# Mutations in a minibinder against an antirepressor C-terminal domain-containing protein

The target is an antirepressor protein C-terminal domain-containing protein from Enterobacterales.

Target sequence: MISKLQFNQLAEQVRLYETRLTELEQVITTMQRKHSIPEGMSPLTTLAAEMGLSTSKAELLARNCGVLVVRQGNQLIVNESRYREAATIVIKGSKRKIGSKYWYHPLIGKFIMTGRAPK

Starting binder: SMKFMIEQILDNFPDNPKVQAAKKALKEADTVEERLNIQKNAAKALAEAGEAEKILDITKDALDQASESELLDMIRIGRALIKGIKEANS

This is the structural model for those sequences.
């Protein structure tokens, strides 16, 4: 038997997971039918490099900010505009102690800014 | 395969007798619909045992690790899980 609060928390988790499954099915249908990256999506590695994050931290950022992440072959793809919005907010909100090479944000934890400067 | 993916999820619950019965039934399941029904009933049993959050987390992780060719099957497994949890709470 679970409390009303625990029941409401579980119901919300189920609703979010159900929504995620529906979104994934739509994306996969497009990918398999057209053998292409759906419009508005981009490889995560490209966006991670642009924003100065490791791929693993970029993935964590996307997942924790609710940006849909889909595996296509050997790469991950994400909604580009939603990812850019989320990443800008997270990077602007990240903090670094004076003298440390490490940055911190609650959504992605401790990280090093490792991307290349854009040309 | 779908059988293998369901079995790996259910392997996380060695002490639930209904889940162990479900794993045995899975070996004899000949259709996708039978396998998904087994997953649904196992998820229901786990939700009744207070394990709904654990199986939900395990299945989320499995979906995140799934290859492109596995994704449709994992979506179907996830929907069966949701049905089972909802049935336990209805």
């Amino acid at each position: 038997m679970i409390s009303k609060l625990q029941f409401n928390q579980l119901a919300e988790q189920v609703r979010l997971y159900e929504t995620r499954l529906t979104e994934l099915e739509q994306v996969i249908t497009t990918m398999q039918r057209k053998h292409s990256i759906p419009e508005g999506m981009s490889p995560l590695t490209t966006l991670a490099a642009e924003m100065g994050l490791s791929t693993s931290k970029a993935e964590l950022l996307a997942r924790n900010c609710g940006v849909l992440v889909v595996r296509q072959g050997n790469q991950l793809i994400v909604n580009e505009s939603r990812y850019r919005e989320a990443a800008t907010i997270v990077i602007k909100g990240s903090k670094r102690k004076i003298g440390s090479k490490y940055w911190y944000h609650p959504l992605i934890g401790k990280f090093i800014m490792t991307g290349r400067a854009p040309k | 395969s779908m059988k293998f993916m369901i079995e790996q999820i259910l392997d996380n619950f060695p002490d639930n007798p209904k889940v162990q019965a479900a794993k045995k039934a899975l070996k004899e399941a000949d259709t996708v619909e039978e396998r998904l029904n087994i997953q649904k009933n196992a998820a229901k049993a786990l939700a009744e045992a207070g394990e709904a959050e654990k199986i939900l987390d395990i299945t989320k992780d499995a979906l995140d690790q799934a290859s492109e060719s596995e994704l449709l099957d994992m979506i179907r497994i996830g929907r069966a899980l949701i049905k089972g949890i909802k049935e336990a709470n209805s």

Every structure and outcome here is a prediction, with no affinity measurement behind it.

1. L56W replaces a leucine in binder helix 4 that rests against target Q13 and Y17. The mutant underperforms the starting design in silico. It cannot be placed reliably on the target, perhaps because the indole needs more room than this site offers.

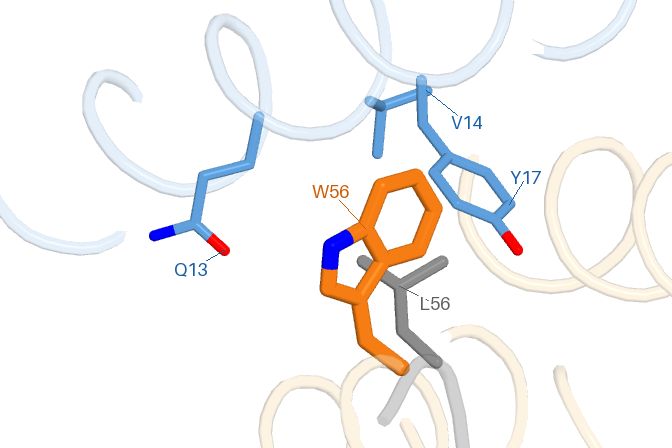
L56W beside target Q13, V14 and Y17, with the old side chain gray, the new one orange and target residues blue. Dashes in these pictures mark polar contacts in a single prediction; the text counts only contacts that most of the models share.

2. E53A+I85W changes a helix 4 glutamate that hydrogen-bonds to target Q13 and a helix 5 isoleucine that grazes target L10 and V14. Predicted affinity increases, making this the running best. W85 lies against target F7, A11 and V14, while A53 only brushes L10, and binder A52 loses its packing with L10. The larger ring probably covers nonpolar surface that isoleucine could not reach, although neither mutation is tested alone.

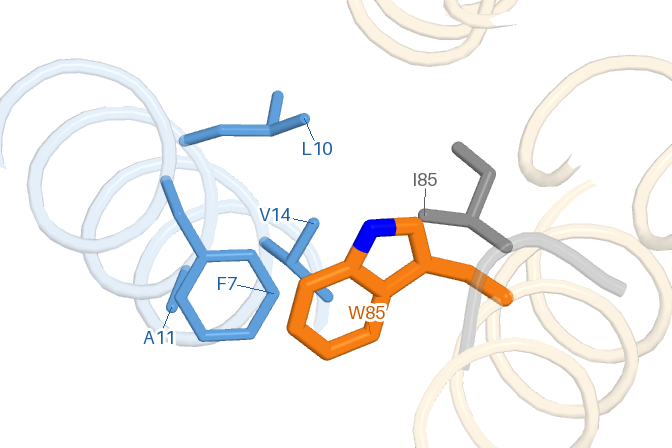
I85W with target F7, L10, A11 and V14.

3. D64N neutralizes a helix 4 aspartate that forms a salt bridge with target R20. The mutant ranks about level with the running best and is not kept. N64 gives up the bridge and only skims target R63, so the charge seems dispensable in this background.

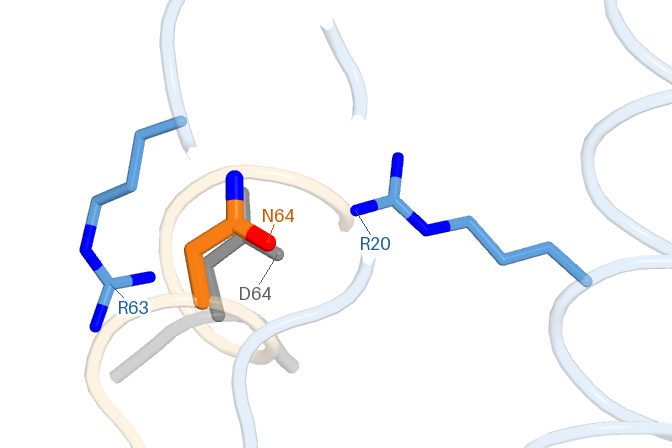
D64N near target R20 and R63.

4. L56M+L71H replaces the leucine against target Q13 and Y17, along with a helix 5 leucine against target I28. This is a poorer predicted binder than the running best, with no dependable pose. Flexible methionine or more polar histidine might fit less snugly than leucine, but their effects cannot be separated.

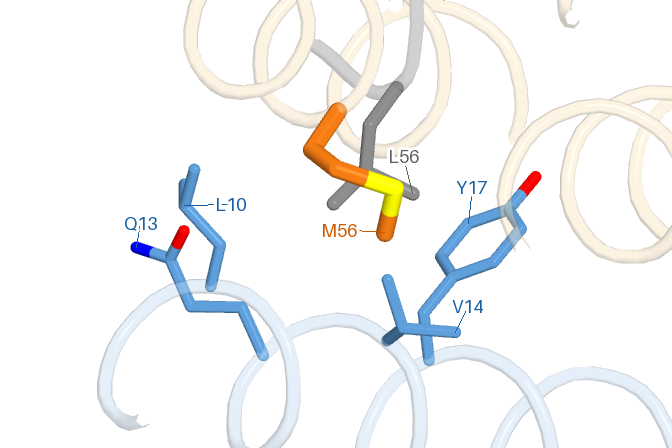
L56M among target L10, Q13, V14 and Y17.

5. L56Y+R79W puts aromatic rings in place of the leucine at target Q13 and Y17 and a helix 5 arginine paired with target E25. Predicted affinity decreases sharply, and the binding mode is uncertain. Tyrosine may crowd position 56, and tryptophan cannot replace a salt bridge, so either could be responsible.

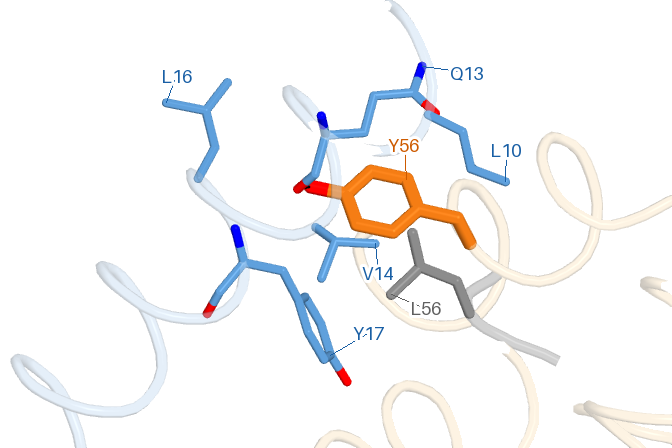
L56Y with target L10, Q13, V14, L16 and Y17.

6. L72I+W85L alters a helix 5 leucine at the edge of target I28 and the tryptophan covering target F7, A11 and V14. The mutant ranks worse than the running best and yields no trustworthy complex. This fits a need for a large ring at 85, though β-branched isoleucine at 72 could also disturb the helix.

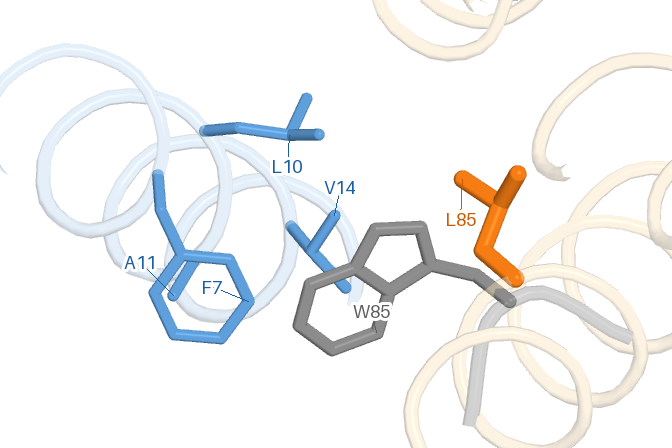
W85L facing target F7, L10, A11 and V14.

7. L56K+E68R+I82A changes the leucine at target Q13 and Y17, a helix 5 glutamate against target M31, and an isoleucine against target V14, Y17 and E18. It underperforms the running best by a wide margin in silico, without a reliable pose. Plausible costs include a charge at a packing site, a cation near the target's arginines, and a gap left by alanine.

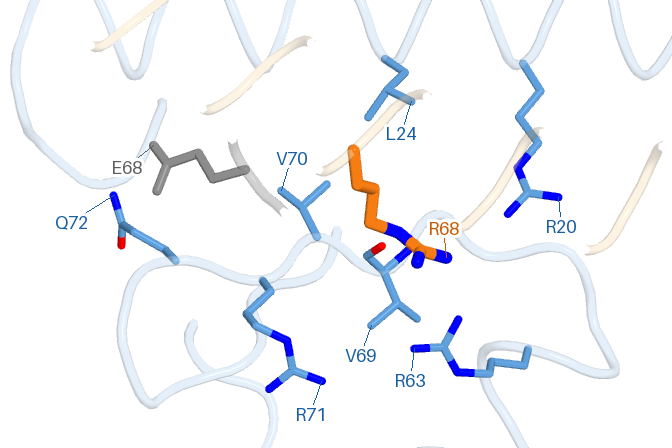
E68R, laid onto the earlier design's pose, near target R20, L24, R63, R71 and Q72.

8. L56G+D64E removes the side chain against target Q13 and Y17 and lengthens the acid paired with target R20. The result is a much poorer predicted binder, whose placement is unresolved. Since position 64 tolerates asparagine, glycine is the likelier culprit, as it removes packing and loosens helices. The longer glutamate could still contribute.

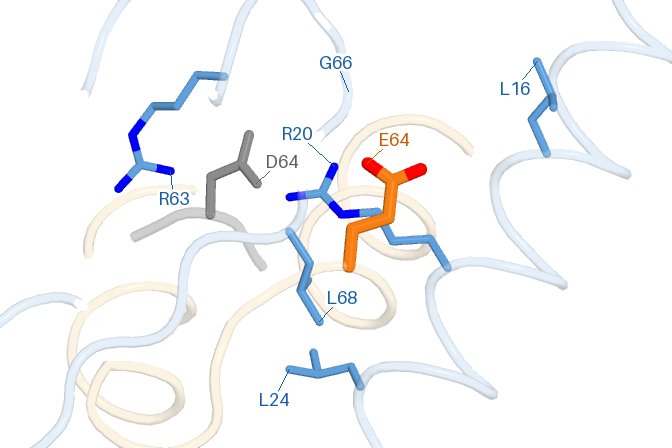
D64E, laid onto the earlier design's pose, near target L16, R20, L24 and R63.

9. T59Q lengthens a helix 4 threonine that sits against target Y17. The mutant outperforms the running best in silico and replaces it. Q59 hydrogen-bonds to Y17, and binder L63 gains packing against target R20 and L21. Glutamine's reach apparently lets its amide engage the tyrosine, and it also suits a helix better than threonine does.

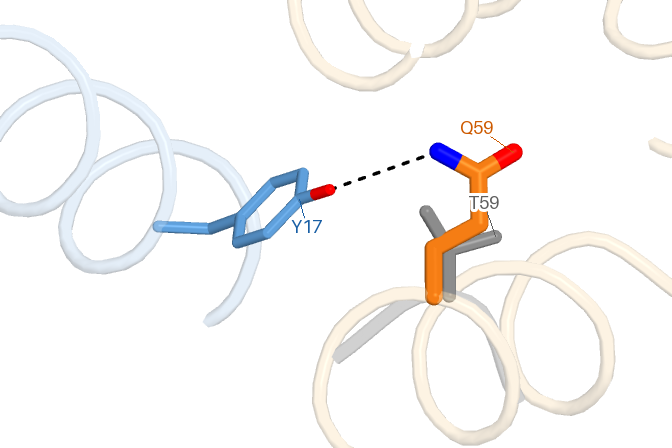
T59Q beside target Y17.

10. A66Q+L71A enlarges a loop alanine that grazes target R71 and trims the leucine against target I28. The mutant ranks far worse than the running best, and no convincing pose emerges. Alanine at 71 may leave I28 uncovered, or the loop between helices 4 and 5 may lack room for glutamine.

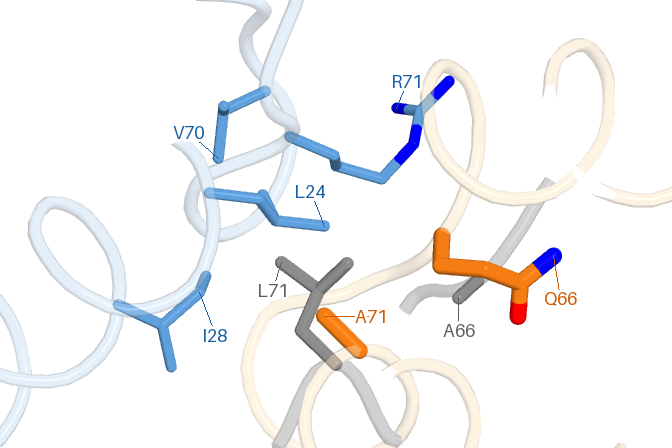
L71A and A66Q with target L24, I28, V70 and R71.

11. L56V+E68Q shortens the leucine at target Q13 and Y17 and neutralizes the glutamate at target M31. Predicted affinity falls steeply, leaving the pose in doubt. Valine has less reach and is a weaker helix former, but the lost charge at 68 may matter too.

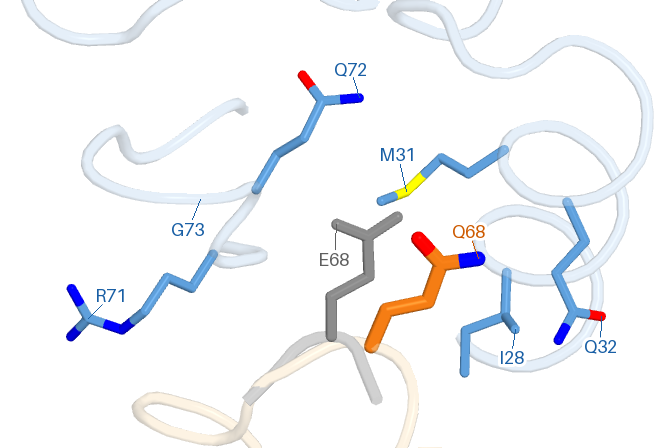
E68Q near target I28, M31, Q32, R71, Q72 and G73.

12. A66E+N89L changes the loop alanine by target R71 and an asparagine at the end of helix 5 that contacts target F7. This mutant is a far poorer predicted binder than the running best and has no well-defined pose. Both substitutions look complementary, an acid near arginine and leucine near phenylalanine, so the contacts do not explain the loss.

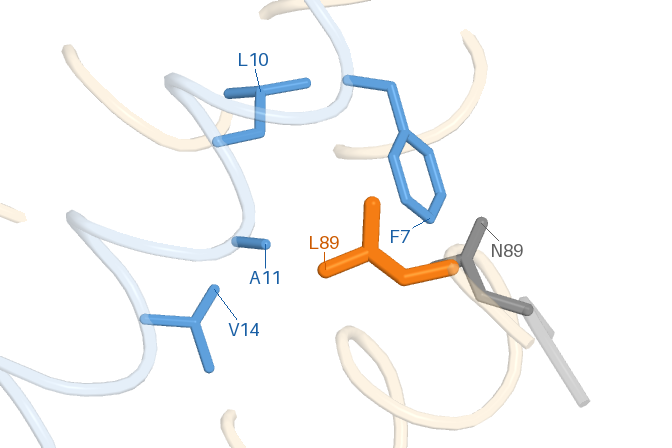
N89L with target F7, L10, A11 and V14.

13. L63E+I75G replaces a helix 4 leucine against target R20, L21 and L24 and a helix 5 isoleucine against target L21, L24, E25 and I28. In silico it falls far below the running best, with no credible docked position. Together the mutations probably dismantle the hydrophobic center of the interface, putting a charge beside the target's leucines and opening a cavity next to it.

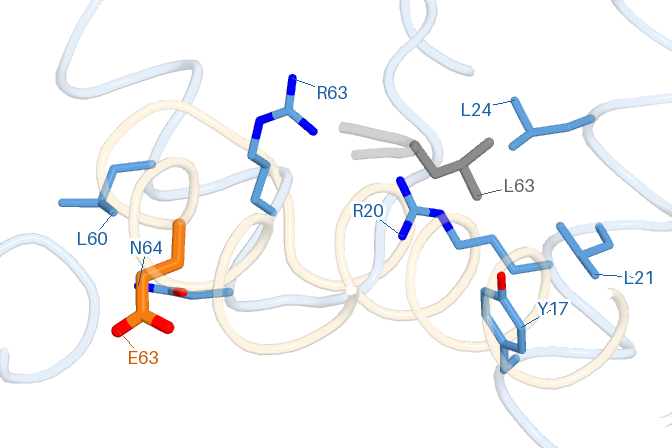
L63E, laid onto the earlier design's pose, among target Y17, R20, L21, L24 and R63.

14. Q39F+A53G+L71Q changes a helix 3 glutamine with no consistent target contact, the alanine brushing target L10, and the leucine against target I28. Predicted affinity increases, and all three mutations enter the running best. F39 still has no regular partner on the target, and G53 still only brushes L10. Q71 keeps the I28 contact, lies along target R71 and hydrogen-bonds to its backbone.

Binder D64 also gains a backbone hydrogen bond with target R71, and binder Q59 and L63 gain packing against target Y17. Binder L63 loses target L21, and binder E68 loses target M31. Glutamine may help by combining nonpolar contact with an amide that reaches the target's strand, something alanine cannot do and a rigid histidine may not manage. No mutant isolates its contribution, however.

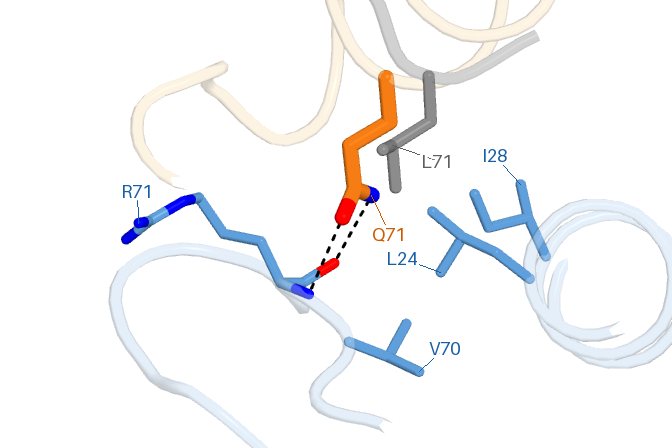
L71Q with target L24, I28, V70 and R71.

15. L72F enlarges a helix 5 leucine that now rests against target I28. The mutant ranks much worse than the running best. F72 contacts target I37 instead, and both the hydrogen bond from binder Q59 to target Y17 and the salt bridge from binder D64 to target R20 disappear. The ring seems to shift the binder out of its earlier pose.

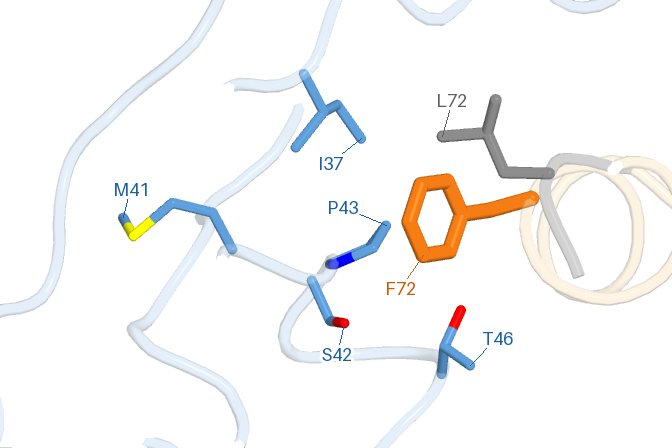
L72F, with the old binder laid onto the new pose, near target I37, M41, S42, P43 and T46.

16. A52P+A66E+I82L changes a helix 4 alanine grazing target L10, the loop alanine in a backbone hydrogen bond with target R71, and the isoleucine against target V14, Y17 and E18. Predicted affinity decreases greatly from the running best, and the pose is unreliable. Proline may disrupt helix 4, A66E also features in the loss in mutant 12, and leucine may fit differently at 82. None can be singled out.

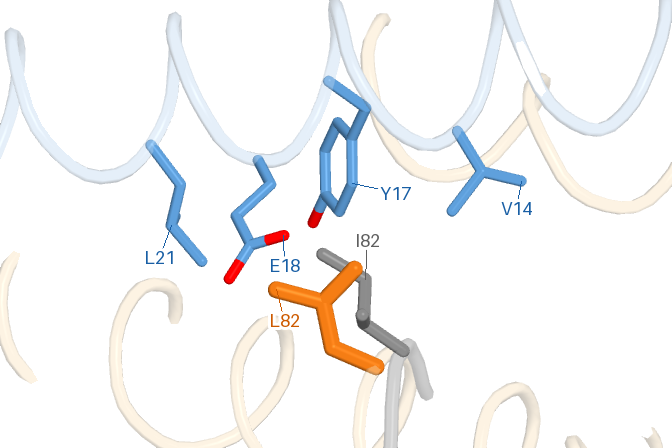
I82L against target V14, Y17, E18 and L21.

The best design is mutant 14, which differs from the start by Q39F+E53G+T59Q+L71Q+I85W. It ranks far better than the starting binder, and its interface is predicted with confidence.

Final binder: SMKFMIEQILDNFPDNPKVQAAKKALKEADTVEERLNIFKNAAKALAEAGEAGKILDIQKDALDQASESEQLDMIRIGRALIKGWKEANS

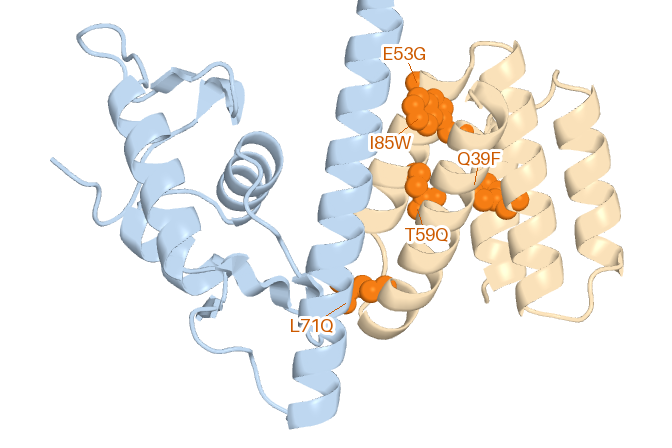
The final complex, with the target pale blue, the binder pale orange and side chains that differ from the start as orange spheres.

The predictions favor a binder that lays helices 4 and 5 along the target's long N-terminal helix. At the center, they favor aliphatic side chains: binder L56 against target Q13 and Y17, L63 and I75 around target L24, L72 against target I28, and I82 against target V14, Y17 and E18. A large aromatic at binder 85 appears to suit the patch formed by target F7, A11 and V14.

Around this core, the predictions favor glutamine at binder 59 to hydrogen-bond with target Y17 and, less certainly, at 71 to reach the backbone of target R71. Binder R79 and K86 complement target E25 and E18. Binder D64 pairs with target R20 and R63, though asparagine did about as well when tried.

The clearest things to avoid are tryptophan at binder 56 and phenylalanine at 72, each unfavorable on its own. Combined mutations also argue, more tentatively, against other replacements of L56, enlarging loop A66, and shrinking or charging the hydrophobic center.